The target is an endonuclease from the TACK group.

Target sequence: MVSEVVARRRNAFNVERRLVKLLSTNPENHVFRVPVSGVGEHFPDVFMVNNIEDRIVAFEVKVTSGKKVKIKGFQVSKLFRFLDAFKRYSKREAVLAVWFSSAQKWVFKRVDSLFSVDMVVTVEDESDWTPNVRLRGKA

Starting nanobody, numbered sequentially along the chain: EVQLVESGGGLVQPGGSLRLSCVGSGRIEDYLFIGWYRQAPGQEPEFLARIIFGYLLDYADSVKGRFTISRDLAKSTVYLQMDYLKPEDTAVYYCNALTFSSPGEAWGQGTQVTVSS

In silico complex, binder last:
Amino acid sequence: MVSEVVARRRNAFNVERRLVKLLSTNPENHVFRVPVSGVGEHFPDVFMVNNIEDRIVAFEVKVTSGKKVKIKGFQVSKLFRFLDAFKRYSKREAVLAVWFSSAQKWVFKRVDSLFSVDMVVTVEDESDWTPNVRLRGKA
Amino acid sequence: EVQLVESGGGLVQPGGSLRLSCVGSGRIEDYLFIGWYRQAPGQEPEFLARIIFGYLLDYADSVKGRFTISRDLAKSTVYLQMDYLKPEDTAVYYCNALTFSSPGEAWGQGTQVTVSS
């Protein structure tokens, strides 16, 4: 029997896989979806490593059918704590990835603060971070 | 929580080889990363190599080409093959890991590698 909890987990899983597929169109990106085991508050939803660019990106991923989503400050701070284990990478980026399912649109927001603050992302926001992805047919 | 036990250190002549082993209490697929650092007296710890998510290999520039990290899934073991050893490779070598089931990095007790005539 599929419950509302199972349906919400399926939606979150599907949107994370969508992000993984998008980022993986660049074959130099190694993209990982982190399991939903009991320490999820310590890890990003998705992270990406690009050794050519000396770059690691940690993502918090949200999906909504509405026009806005609120992201709690602790979800932001966990991205920075995760990235601290990877200080050998010169480019360490924390990114909020929001899929607005009704608009069929990603909004990507770079996180620059070391302090945990709640954020609101709307479908009308412009992305201030762009995935390094290749056009179809090159990789 | 996760326990890491290193072995394989010892005395070796310059130009020689050693293989270090790290046996972890977790399965390899349970590690976000597992790998190796070293520390010589009076120095900061130095990253050497790690396996991310069980397959992505990450090496420090200083050891690329001389050191090879590998794993044996059945034995829950990660290896560091060290070739063409030099006196400056003398250090205590530590296994280091982060699992999906624990918030903190785990460290082994260390194994001494000494490269000397």

All structures and binding outcomes described here were computed, and none was measured.

## Mutant 1: three CDRs

With Leu32Phe/Tyr55His/Ser102Tyr, predicted binding was much weaker than for the starting design, which remained the reference. The binder's Leu32 had nestled among the target's Phe43, Phe47, Phe82 and Phe86, while Tyr55 lay against target Phe32. A rigid ring at position 32 may have crowded that aromatic cluster, but the mutant had no reliable pose to show it.

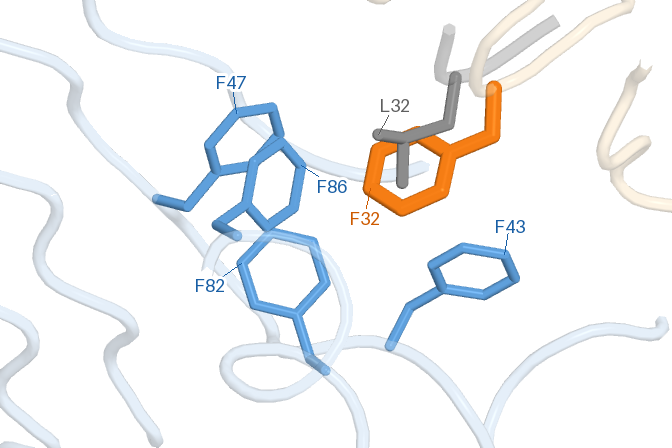
Leu32Phe beside target Phe43, Phe47, Phe82 and Phe86, with the old side chain gray, the new one orange and target residues blue. Here and below, any dashes link polar atoms that lie close in one sampled model; some don't hold up in repeat predictions, and the text doesn't count them.

## Mutant 2: CDR1 and CDR2

Leu32Met/Phe53Ser/Asp58Glu came out behind in the prediction. In the reference, Phe53 covered the target's Phe32 and Phe47, and Asp58 made a salt bridge to target Arg88 and a hydrogen bond to target Tyr89. Serine offers little nonpolar surface and glutamate holds its charge farther out, so either could have contributed. The mutant's placement was uncertain.

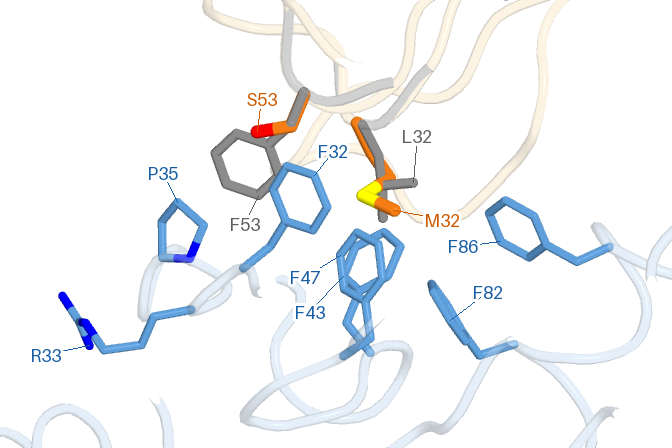
Leu32Met and Phe53Ser laid onto the earlier pose, near target Phe32, Phe43, Phe47, Phe82 and Phe86.

## Mutant 3: positions 52 and 55

Ile52Val/Tyr55Arg was expected to reduce affinity. Both original CDR2 residues touched the target's Phe32, and Ile52 also reached target Phe47. A shorter side chain and a new charge plausibly covered these rings less well, though no dependable pose emerged.

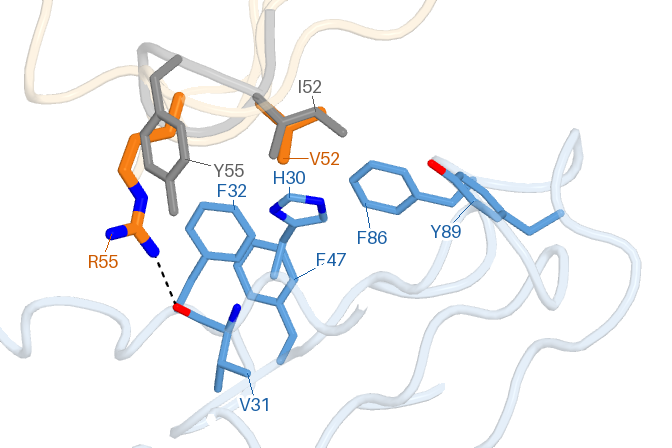
Ile52Val and Tyr55Arg near target His30, Phe32 and Phe47.

## Mutant 4: two larger rings

Predicted binding fell sharply with Tyr59Trp/Ser102Tyr. Both positions were peripheral: Tyr59 in CDR2 had grazed target Arg88, and Ser102 in CDR3 had brushed target Val39 and Phe43. Such light contacts did not explain the loss, and the mutant could not be placed with confidence.

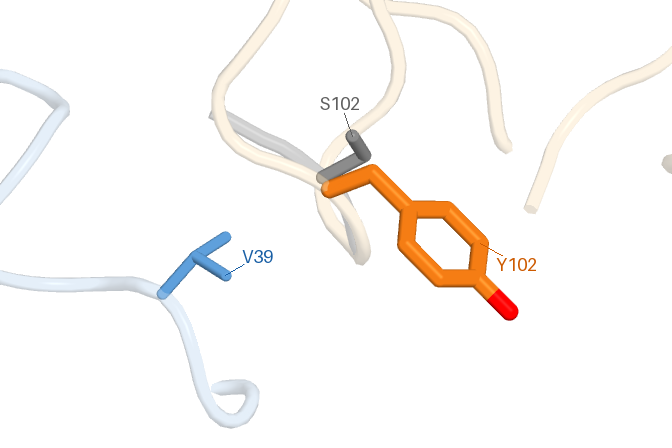
Ser102Tyr laid onto the earlier pose, beside target Val39.

## Mutant 5: positions 53, 102 and 104

Phe53Trp/Ser102Tyr/Gly104Arg gave stronger predicted binding and became the reference. Trp53 kept the contacts with target Phe32 and Phe47 and extended to target Val34 and Pro35. Tyr102 still only skimmed the surface, and Arg104 found no lasting partner. The broader indole ring was the likeliest contributor, although it was not tested alone. Tyr102's presence here also suggested that it had not caused the earlier losses by itself.

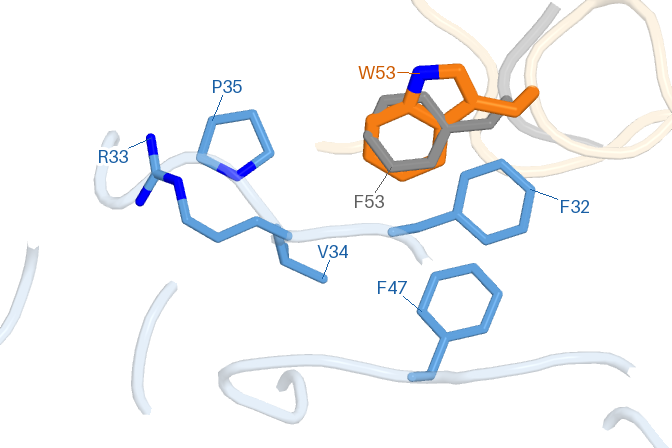
Phe53Trp against target Phe32, Val34, Pro35 and Phe47.

## Mutant 6: two polar side chains

The modelled interface deteriorated badly with Ile52Asn/Leu98Asp, leaving no trustworthy pose. Ile52 had rested on the target's Phe32 and Phe47, and Leu98 in CDR3 on target Phe43. Burying an amide or a carboxylate against such rings means shedding water without gaining good hydrogen bonds, a likely reason for the loss.

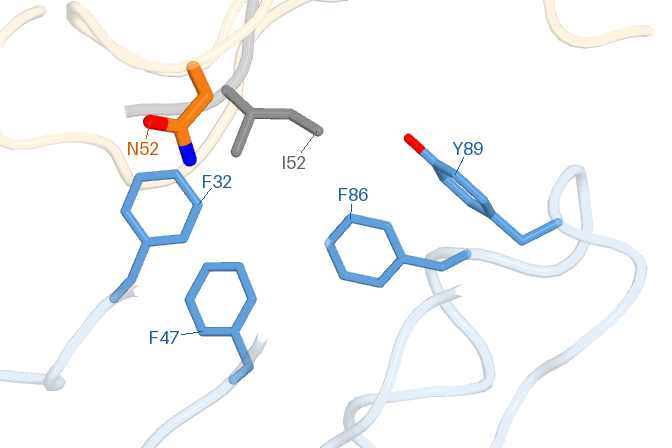
Ile52Asn laid onto the earlier pose, among target Phe32, Phe47, Phe86 and Tyr89.

## Mutant 7: positions 57 and 98

Leu57Ile/Leu98Met came out ahead in the prediction, and both changes were carried forward. Ile57 grazed target Asn51 just as leucine had, and Met98 kept the contact with target Phe43. The binder's Pro103 now also reached that ring, while Asp58 lost its packing against target Tyr89. Flexible methionine may have helped CDR3 settle, but the contacts gave no clear explanation.

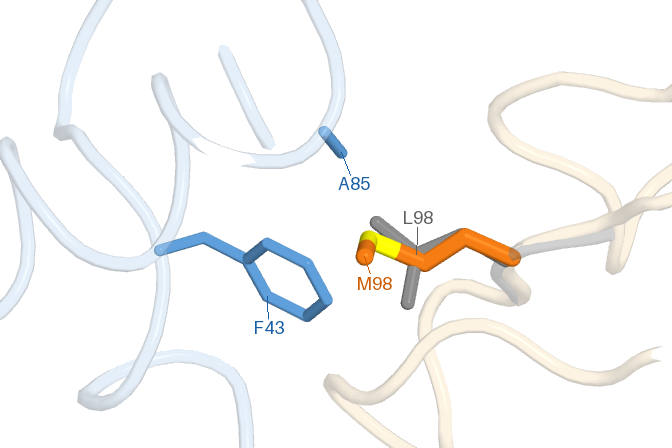
Leu98Met near target Phe43 and Ala85.

## Mutant 8: positions 50 and 102

Predicted binding was essentially unchanged by Arg50Met/Tyr102Lys, so the reference stayed. Arg50 in CDR2 had hydrogen-bonded to the backbone of target Ala85, whereas Met50 lightly touched target Phe86 and Arg88. Lys102 lost tyrosine's faint contact with target Val39. New packing elsewhere, including the binder's Leu32 against target Phe86, may have offset the missing hydrogen bond.

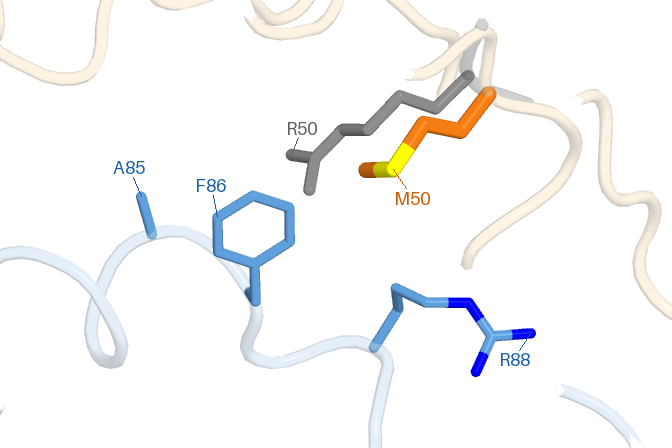
Arg50Met near target Ala85, Phe86 and Arg88.

## Mutant 9: two acidic side chains

Trp53Asp/Asp58Glu was expected to reduce affinity greatly. The nanobody adopted a different pose, with Asp53 forming a salt bridge to target Arg18 and a hydrogen bond to target Trp106, and Glu58 lying against target Lys138. These contacts apparently could not replace tryptophan's cover of the hydrophobic patch and Asp58's salt bridge to target Arg88.

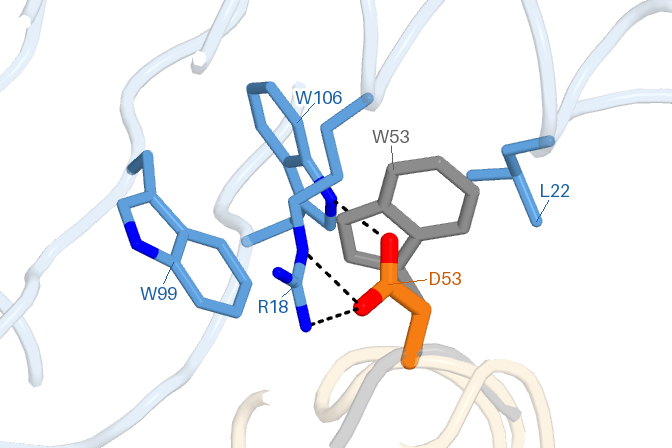
Trp53Asp near target Arg18, Leu22 and Trp106, with the old binder laid onto the new pose.

## Mutant 10: positions 50, 55 and 100

Arg50Lys/Tyr55Met/Phe100Ile fell far behind in the prediction. It altered the hydrogen-bond donor to target Ala85 and removed two rings, Tyr55 from beside target Phe32 and Phe100 from beside target Pro35. Without a credible pose, the three effects could not be separated.

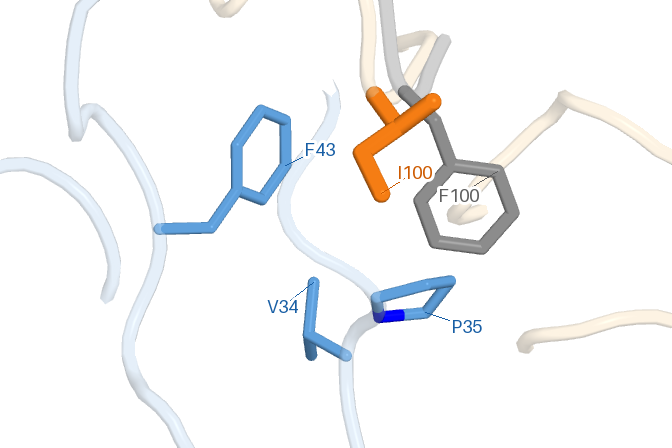
Phe100Ile near target Val34, Pro35 and Phe43.

## Mutant 11: two shorter side chains

For Arg50Lys/Leu56Val, predicted binding was weaker. Lys50 did not keep the hydrogen bond to target Ala85. Val56 still met target His30 and Phe32 but fell short of Val49, which the binder's Ile52 picked up instead. Since mutant 8 had tolerated losing that bond, the shortened position 56 or lysine's charge beside target Phe86 may have mattered more.

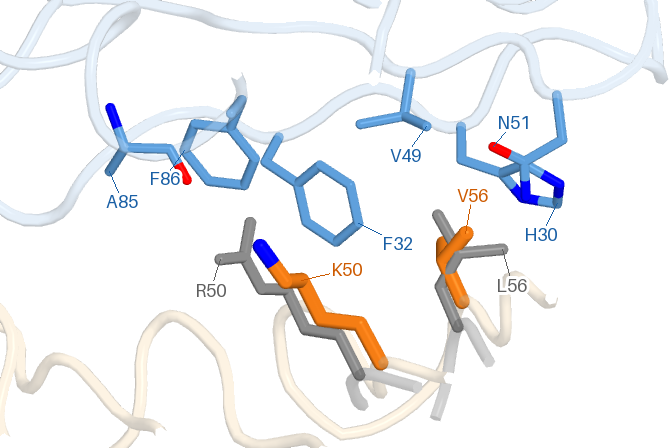
Leu56Val and Arg50Lys near target His30, Phe32, Val49, Ala85 and Phe86.

## Mutant 12: positions 55 and 101

Predicted binding was reduced with Tyr55Met/Ser101Ile. Met55 still lay against target Phe32, while Ile101 lost serine's slight contact with target Val39. Every mutant replacing Tyr55 had fared worse, suggesting that its broad ring suited the target's phenylalanine, although other changes always came along.

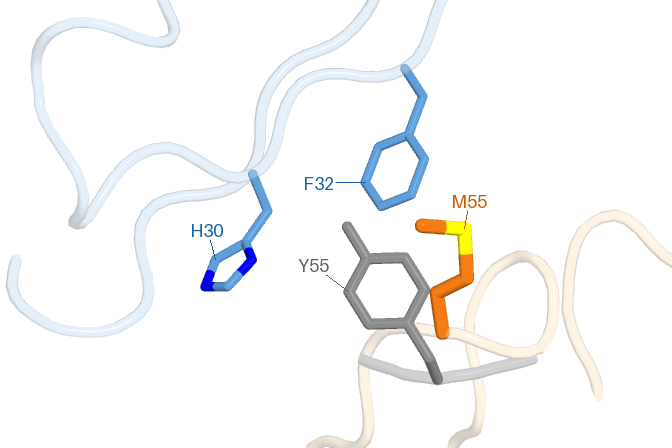
Tyr55Met beside target His30 and Phe32.

## Mutant 13: two methionines

The modelled interface improved with Phe33Met/Arg50Met, making this the new reference. Met33 in CDR1 kept target Phe86 but let go of Ala85, and Met50 traded the backbone hydrogen bond for packing against target Phe86 and Arg88. The binder's Ile52 and Met98 also reached target Phe86, and Met98 added Phe82, though Asp58 lost its hydrogen bond to target Tyr89.

Arg50Met had brought no gain alongside Tyr102Lys. Here, replacing the neighbouring Phe33 may have made room for several flexible, nonpolar side chains to close around target Phe86.

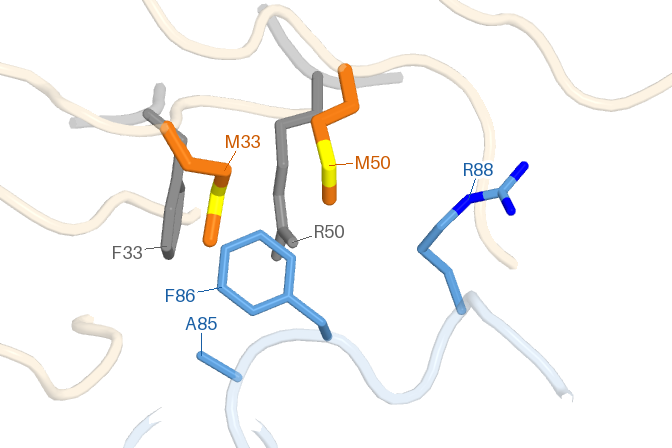
Arg50Met and Phe33Met around target Ala85, Phe86 and Arg88.

## Mutant 14: a stretch of CDR3

Thr99Glu/Phe100Arg/Ser101Thr led to weaker predicted binding. These positions made only glancing contacts before and after, all including target Phe43. The binder's Tyr102 and Pro103 gained contact with target His42, so the contacts did not readily explain the decline. Two new charges near an aromatic surface may have been costly.

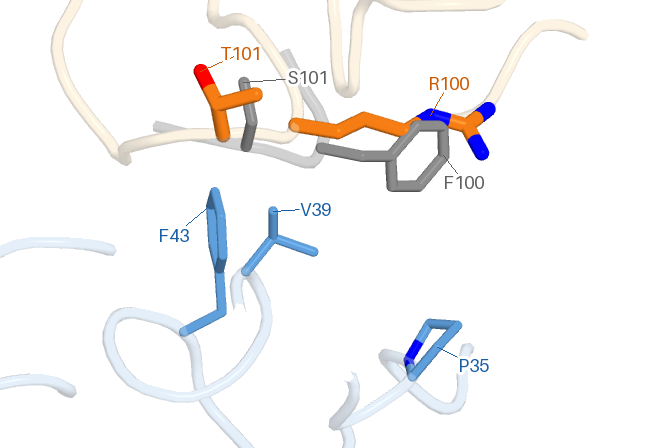
Ser101Thr and Phe100Arg near target Pro35, Val39 and Phe43.

## Mutant 15: positions 53 and 104

Trp53Val/Arg104Gln was expected to lower affinity substantially. Val53 retained target Phe32 and Phe47 but could not span to Val34 and Pro35, and the binder's Met98 slipped off target Phe86. Gln104 removed a positive charge from near target Arg81, which should ease repulsion, so the smaller side chain at position 53 was the likelier cause.

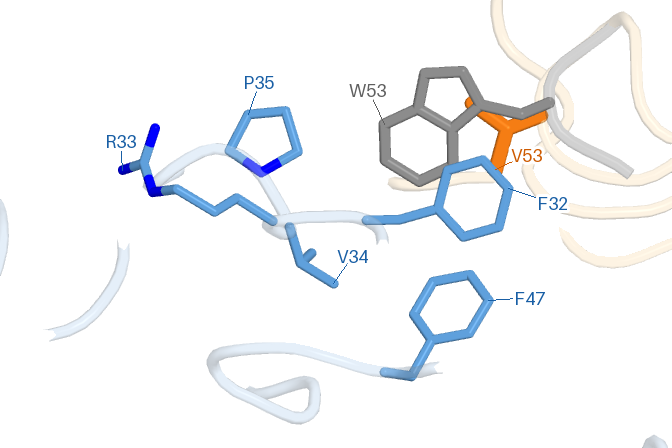
Trp53Val against target Phe32, Val34, Pro35 and Phe47.

## Mutant 16: proline and serine

With Leu56Pro/Tyr102Ser, the modelled interface deteriorated markedly. Pro56 gave up all of leucine's contacts with target His30, Phe32 and Val49, and Ser102 lost tyrosine's contact with target Glu41. Proline's restricted backbone may have reshaped CDR2: Ile57 gained a backbone hydrogen bond to target Asn51, but Ile52 left target Phe86 and Trp53 left target Phe47.

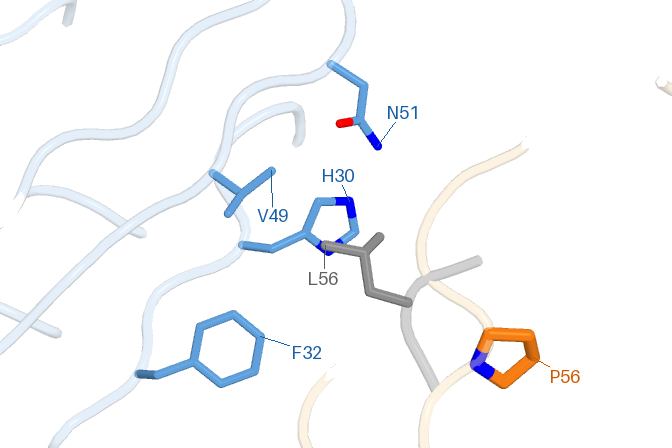
Leu56Pro near target His30, Phe32, Val49 and Asn51.

## Mutant 17: positions 32 and 50

Predicted binding was far weaker for Leu32Ile/Met50Glu, and the pose was unresolved. Leu32 had fitted against target Phe43, Phe47 and Phe82, where isoleucine's earlier branching might sit poorly. Glutamate replaced a methionine that lay against target Phe86 and Arg88, and burying a charge there may have outweighed any attraction to the arginine.

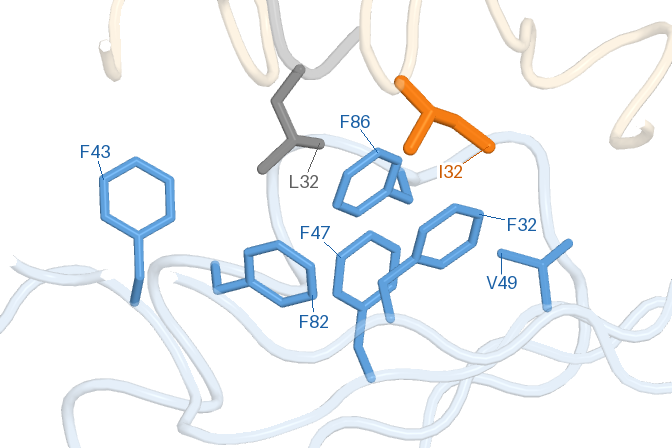
Leu32Ile among target Phe43, Phe47, Phe82 and Phe86.

## The resulting design

Mutant 13 was the best overall, with a confidently modelled interface and much stronger predicted binding than the start. It carried Phe33Met/Arg50Met/Phe53Trp/Leu57Ile/Leu98Met/Ser102Tyr/Gly104Arg.

Final sequence: EVQLVESGGGLVQPGGSLRLSCVGSGRIEDYLMIGWYRQAPGQEPEFLAMIIWGYLIDYADSVKGRFTISRDLAKSTVYLQMDYLKPEDTAVYYCNAMTFSYPREAWGQGTQVTVSS

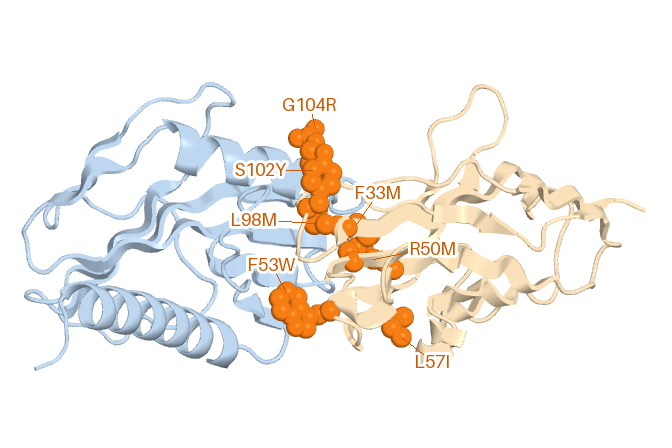
The final complex, with the target pale blue, the binder pale orange and side chains that differ from the start as orange spheres.

The predictions favored broad nonpolar coverage of the target's Phe32, Phe43, Phe47, Phe82 and Phe86. On the binder, that meant leucine at 32 within the aromatic cluster, and flexible methionines at 33, 50 and 98 around target Phe86. In CDR2 they favored isoleucine at 52, tryptophan at 53 reaching target Val34 and Pro35, tyrosine at 55, and leucine at 56 reaching target Val49. Asp58 supplied a salt bridge to target Arg88, and both mutants that lengthened it did worse.

Because changes always came in groups, these preferences are inferences. The predictions argued against polar or charged residues at 52, 53 and 98, shorter side chains at 52, 53 and 56, lysine or glutamate at 50, and proline at 56.